# Editing a nanobody against 3-hydroxyacyl-ACP dehydratase

Our target was the 3-hydroxyacyl-ACP dehydratase of a Cyclobacteriaceae bacterium.

Target sequence: MTAIENLIPQRAPMIMIDDLVVASADKAVTKYRVKKNNVFLTDNGYFNESGLVENIAQTAAAQAGYMAHVNGISPAVGFIAAINALEVYDLPCVNSTVETTVTVTNRVFDVVIIEGTVEQNEKLLCRCKMKIFIKPG

Starting nanobody, numbered sequentially rather than by an antibody scheme: QVQLQESGGGLVQAGGSLRLSCAASGTISNVLISGWYRQAPGKQREWVAGILSDGKTAYADFVKGRFTISRDNAKNTVFLQMNSLKPEDTAVYYCNRGWTSVGYFGGPWGKGTQVTVSS

Predicted starting complex, target first:
């Protein structure tokens, strides 16, 4: 399968996703096992809010990288212009696995709006919306 | 909006050192991570190093303790000290600052700084 390192520029230990298990133009799903050396771990061994946001952002980046790959084009350059409606209900612990879903909810000109959710064992841990600015190529 | 300016690149012999700087203009709130990326001709851009708002640092395996990222909050500047340089480190180096590591500014927003390592 396509390795994550071919889809996004992040490298270990800054990679916050393990597998891209679903990818389409409107949706992506990743899985991630929280590593012991993760820079976003709290002292108590929990993957913090910044880590969850990073995981969602990298899922969106992996979706874009995969779609560029299958369409035979160079990945567009983009950045996160806003993070809104961030709600964190719980934090996953080290060595546990989370599933992250990114759904594209709107596209307006060169702006893409996504909703990201992080789940574990059918429990919602986190949700947010991201406004992504895509640099025209 | 915030503008980033990379500097400090140049030509150096293998085994040498360079210190890269990334200055930010304007006021930045909510910067949670700053980092460096590099892109060699014909290769994809890859993350090199990052520093979090709490001061924690992380490095790509291929730098193996040769590079050190640091920050001067008073000057709103991030540095990359690059030691024991190898020809494989030749690339344009870009910095990024934002809420996540994904928010880099490649393309026409920044030109990066060229690092060339000769044998």

Every structure and outcome you will meet here was predicted by a model, and none was measured.

## L32N

Let's begin in the binder's CDR1, where L32N improved predicted binding. The leucine had only grazed target S50, whereas asparagine made a hydrogen bond to it. A small amide was presumably a better partner for that hydroxyl than a hydrocarbon. This variant became the baseline, the design on which the next edit was built.

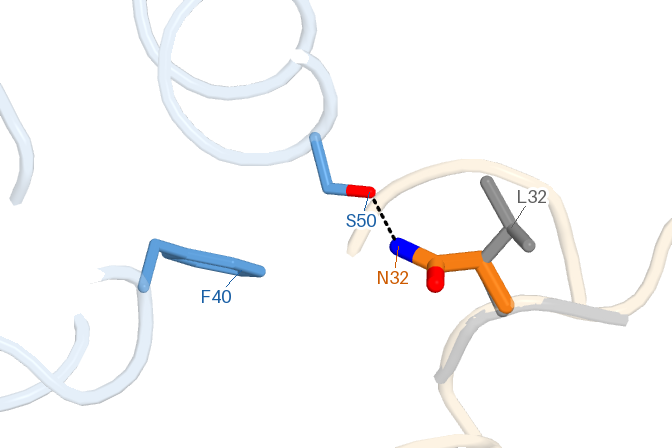
L32N near target F40 and S50, with the old side chain gray, the new one orange and target residues blue. Only one of the repeated predictions is pictured each time, with dashes for its possible hydrogen bonds; the text goes by what most predictions agree on, which may be fewer bonds.

## V102Y

In CDR3, V102Y brought a large predicted loss. Valine had sat against target A57, Q58 and A61, along a helix, and with tyrosine the nanobody could not be placed reliably. The ring may have been too bulky for that surface. Valine stayed.

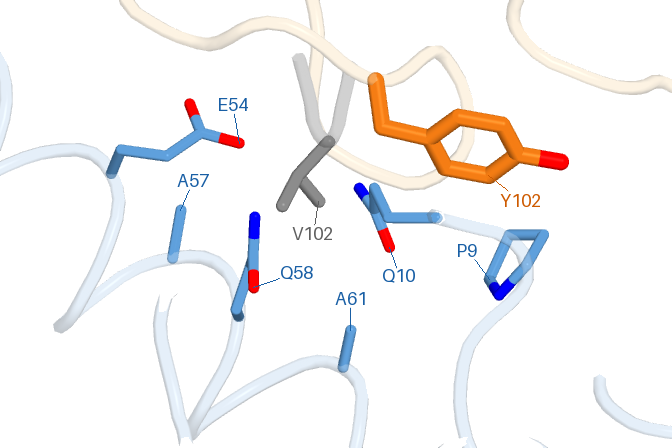
V102Y with target P9, Q10, E54, A57, Q58 and A61.

## L52I

Over in CDR2, L52I came out behind in the prediction and was dropped. Both isomers rested against target V39 and F40, so the local contacts explained little. Elsewhere, binder A58 picked up target P13, but binder Q44 lost its contacts with target N6, and binder E46 its salt bridge to target R11. Perhaps moving the side chain's branch nudged the whole nanobody.

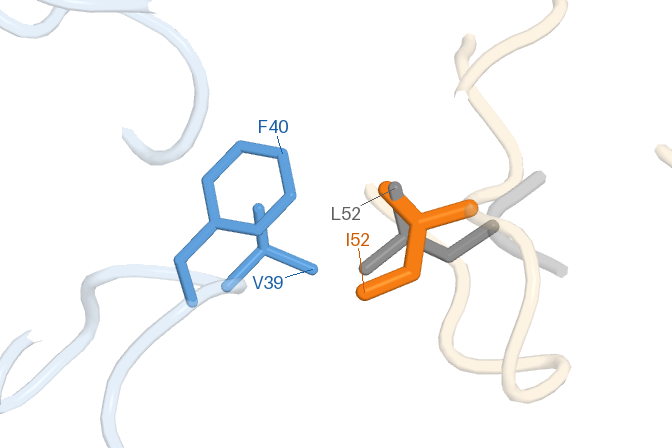
L52I beside target V39 and F40.

## S101R

Back in CDR3, S101R was predicted to bind far more weakly. Consider what the serine had been doing: it hydrogen-bonded to target Q10 and E54 through both side chain and backbone, and it touched target M14. You might expect arginine to pair with that glutamate, but no dependable complex emerged. Its long side chain probably could not reproduce such a compact network.

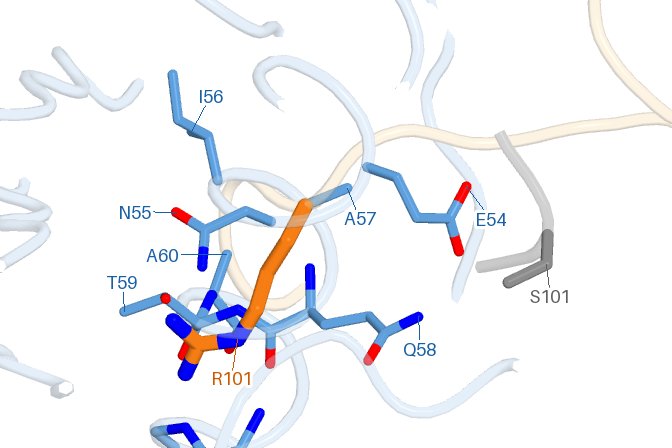
S101R laid onto the earlier design's pose, with target residues including E54, A57 and Q58.

## S101A

What about alanine? The predicted effect of S101A was strongly negative too. Alanine is essentially serine without the hydroxyl, so it offered no side-chain bonds to target Q10 and E54, and the binder's position became uncertain. Since bulk could hardly be blamed, the hydroxyl itself seemed to matter.

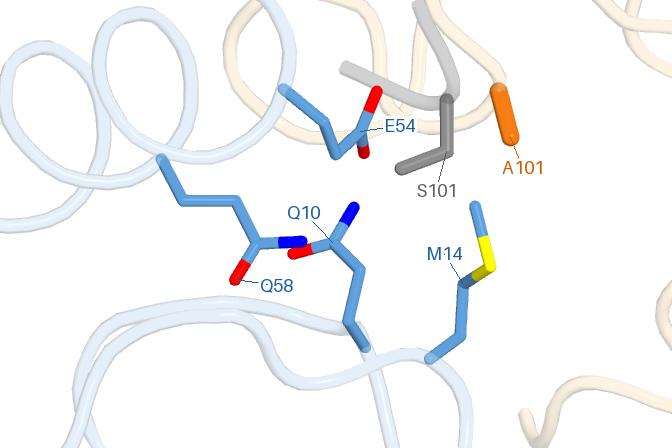
S101A with target Q10, M14, E54 and Q58.

## I33A

With I33A, in CDR1, predicted binding was greatly reduced. Isoleucine had leaned on target M14, one hydrophobic side chain against another, and the alanine variant had no convincing docked arrangement. A methyl group was likely too short to cover the methionine. The baseline kept isoleucine.

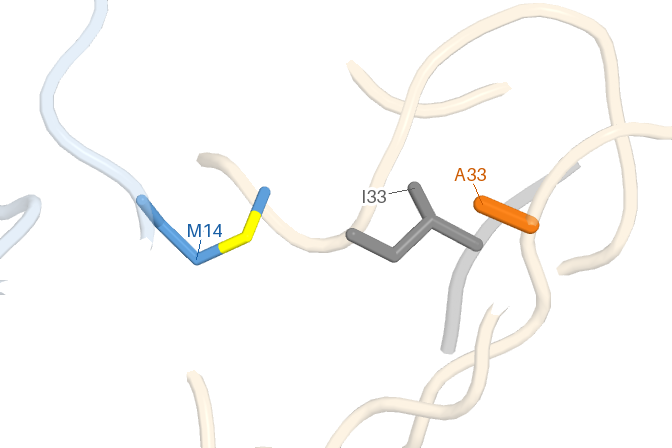
I33A beside target M14.

## S101G

S101G fell far behind the baseline in the prediction. Glycine still had backbone groups to offer target Q10 and E54, but no side chain, and the model could not settle on a complex. The missing hydroxyl, perhaps together with a floppier loop, would account for that. Serine remained.

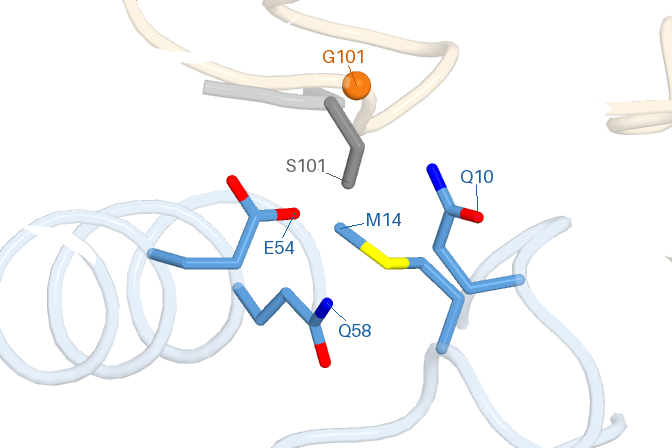
S101G with target Q10, M14, E54 and Q58.

## T100L

Next door, T100L produced a large predicted loss and was discarded. Threonine had nestled among target V53, E54, A57 and I80. Those mostly hydrophobic neighbours might sound inviting for leucine, yet the variant found no reliable fit. The site apparently depended on threonine's compact shape, its hydroxyl, or both.

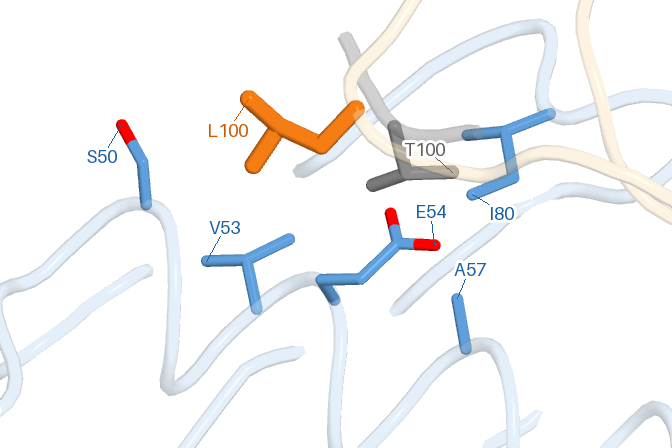
T100L with target S50, V53, E54, A57 and I80.

## W99R

One more step back along CDR3, W99R gave a predicted gain. Tryptophan had lain against target I83. Arginine kept that contact and added a salt bridge to target E49. A long carbon stem with a charged tip plausibly suited this spot, where a hydrophobic residue lay near an acid. The baseline now carried L32N+W99R.

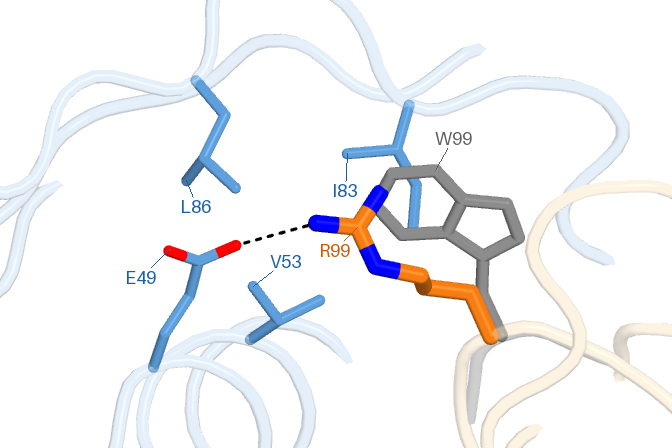
W99R with target E49, V53, I83 and L86.

## Y59W

In CDR2, Y59W reduced predicted binding and was not kept. Tyrosine had only brushed target A12 and P13, and the larger ring did no more. Meanwhile, the hydrogen bond from binder N32 to target S50 disappeared. The cost may therefore have been indirect, since the contacts at the edited position did not explain it.

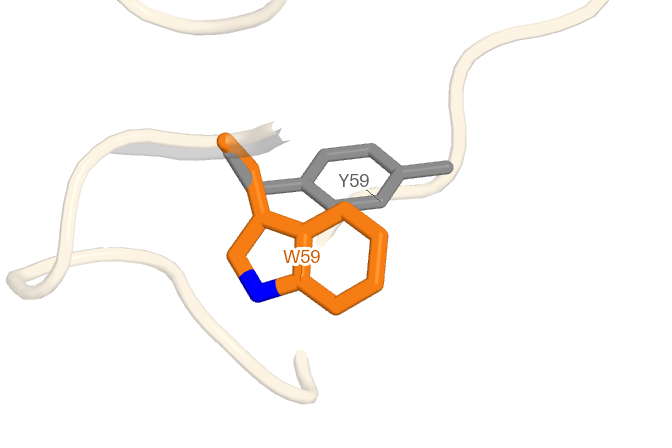
Y59W, with no target residue close enough to be drawn.

## N32Y

N32Y left predicted binding essentially unchanged. Tyrosine gave up asparagine's hydrogen bond to target S50 and instead settled against target F40 and S50. Packing seemed to compensate for the bond, suggesting more than one way to engage this patch. With nothing gained, asparagine stayed in the baseline.

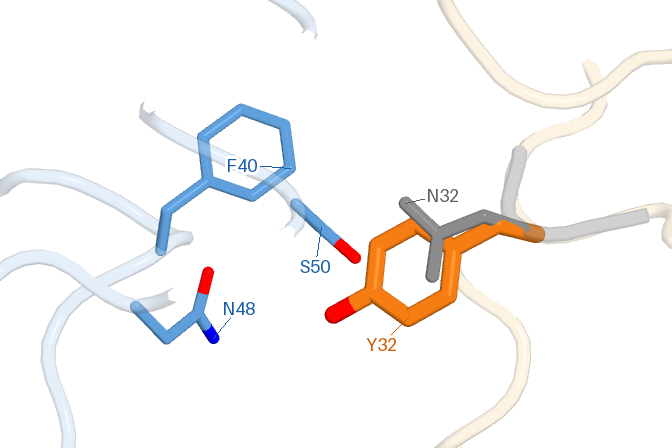
N32Y with target F40, N48 and S50.

## T100D

For T100D, the predicted effect was strongly negative. In this baseline, threonine touched target V53, E54 and A57, while aspartate left the binding mode unresolved. A carboxylate would probably be uncomfortable among hydrophobic groups and next to a glutamate. Threonine was retained.

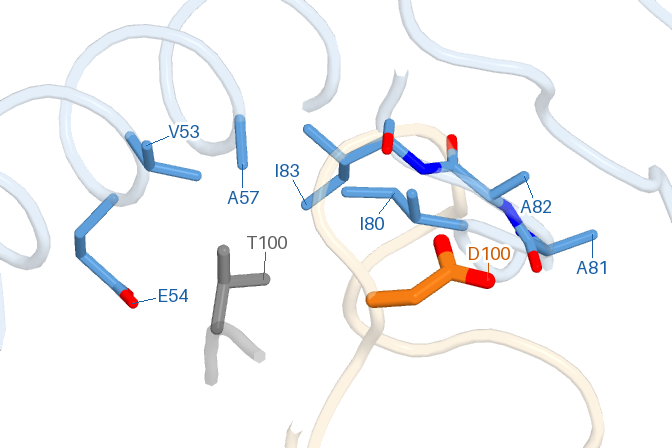
T100D laid onto the earlier design's pose, with target residues including V53, E54, A57 and I80.

## Y104A

Further along CDR3, Y104A came out ahead in the prediction. Tyrosine had scarcely reached target F79, and alanine only skimmed target G78 and F79. Notice what happened elsewhere, though: binder F105 gained packing against target I80, and binder framework residue W109 against target F79 and K135. Removing a ring that did little may have let these other aromatics move in. The baseline became L32N+W99R+Y104A.

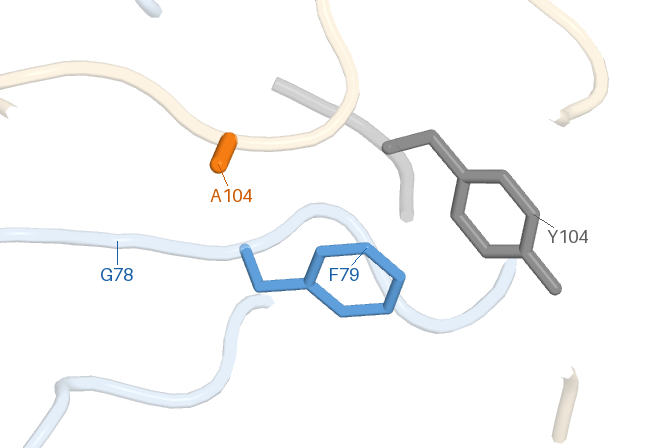
Y104A near target G78 and F79, with the old binder laid onto the new pose.

## G106V

G106V, also in CDR3, was predicted to bind more weakly. Glycine had hovered by target P75, A76 and V77, while valine lightly touched target F79. Binder E46 formed a salt bridge with target R11, and binder S101 a backbone bond to target Q10. However, binder G103 lost its backbone bond to target I80, and binder K56 and A58 lost packing on target V39 and P13, respectively. The interface seemed to have shifted at a net cost, and glycine stayed.

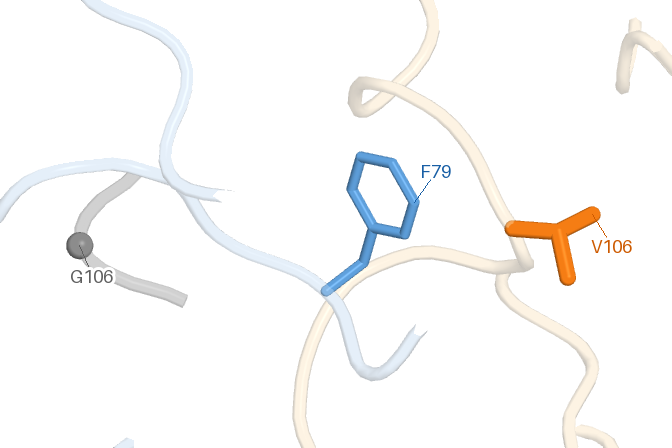
G106V near target F79, with the old binder laid onto the new pose.

## V102S

A large predicted loss followed from V102S. Valine had been packed against target A57, Q58 and I80, whereas serine held no consistent contact with the target. It was presumably too small and too polar to fill that space, and the edit was dropped.

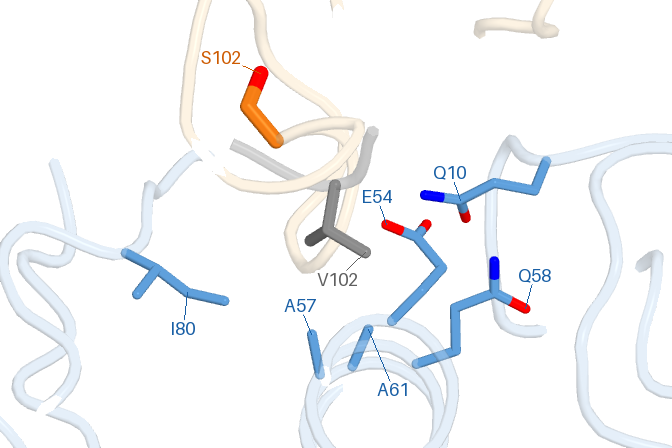
V102S with target Q10, E54, A57, Q58, A61 and I80.

## G106A

G106A sharply reduced predicted binding and was set aside. Unlike the loosely touching glycine, alanine made backbone hydrogen bonds with target G78 and F79, and binder V102 gained target A61. But the bonds from binder G103 to target I80 and binder N32 to target S50 vanished, as did binder K56's packing on target V39.

So new contacts did not guarantee a gain. And because alanine fared worse than valine, size alone was no explanation. Both edits broke binder G103's backbone bond, suggesting that glycine permitted a loop shape that supported it.

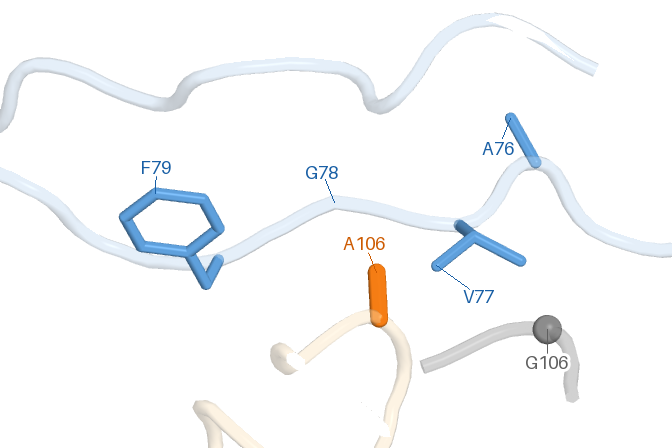
G106A near target A76, V77, G78 and F79, with the old binder laid onto the new pose.

## V102T

V102T, which swapped a methyl for a hydroxyl, came out far behind in the prediction. Threonine kept valine's contacts with target A57 and Q58 but lost target I80. Although binder S101 gained a backbone bond to target Q10, binder Y37 lost its hydrogen bond to that residue. Binder R99's salt bridge to target E49 and binder G103's bond to target I80 went too. With shape nearly preserved, polarity was the likely problem. The baseline stood.

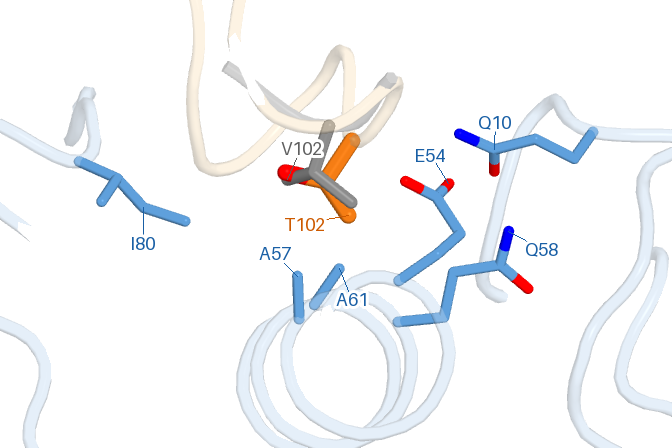
V102T with target Q10, E54, A57, Q58, A61 and I80.

## L32N+W99R+Y104A

That brings us to the best design, L32N+W99R+Y104A. It was predicted to bind far more tightly than the starting nanobody, and its interface was modelled with confidence.

Final sequence: QVQLQESGGGLVQAGGSLRLSCAASGTISNVNISGWYRQAPGKQREWVAGILSDGKTAYADFVKGRFTISRDNAKNTVFLQMNSLKPEDTAVYYCNRGRTSVGAFGGPWGKGTQVTVSS

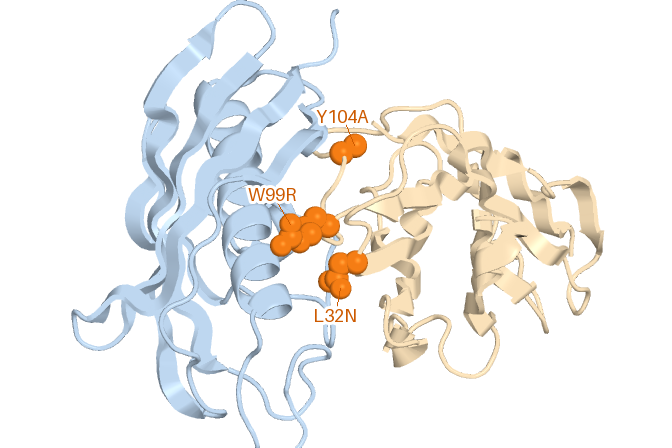
The whole final complex, with the target pale blue, the binder pale orange and the side chains changed by L32N+W99R+Y104A as orange spheres.

So what did this target want? Above all, the predictions favored a compact CDR3 core against the target helix around E54 and A57: threonine at binder position 100, serine at 101 to bond with target Q10 and E54, and a small, nonpolar valine at 102. Binder I33 supplied hydrophobic reach to target M14, and leucine was preferred to isoleucine at binder position 52, against target V39 and F40.

Around that core, they favored arginine at binder position 99, facing target E49, and asparagine or tyrosine at 32, engaging target S50. Alanine at binder position 104 and glycine at 106 appeared to let binder G103, F105 and W109 lie along the target strand from G78 to I80. Binder framework residues Y37 and W47 also held target P9 and Q10, though neither was edited.

As for what to avoid, the predictions argued against adding bulk or charge to the core, removing the hydroxyl at binder position 101, making 102 polar, trimming 33 to alanine, enlarging the ring at 59, or giving 106 a side chain. Every predicted gain came from editing around the core while leaving its residues alone.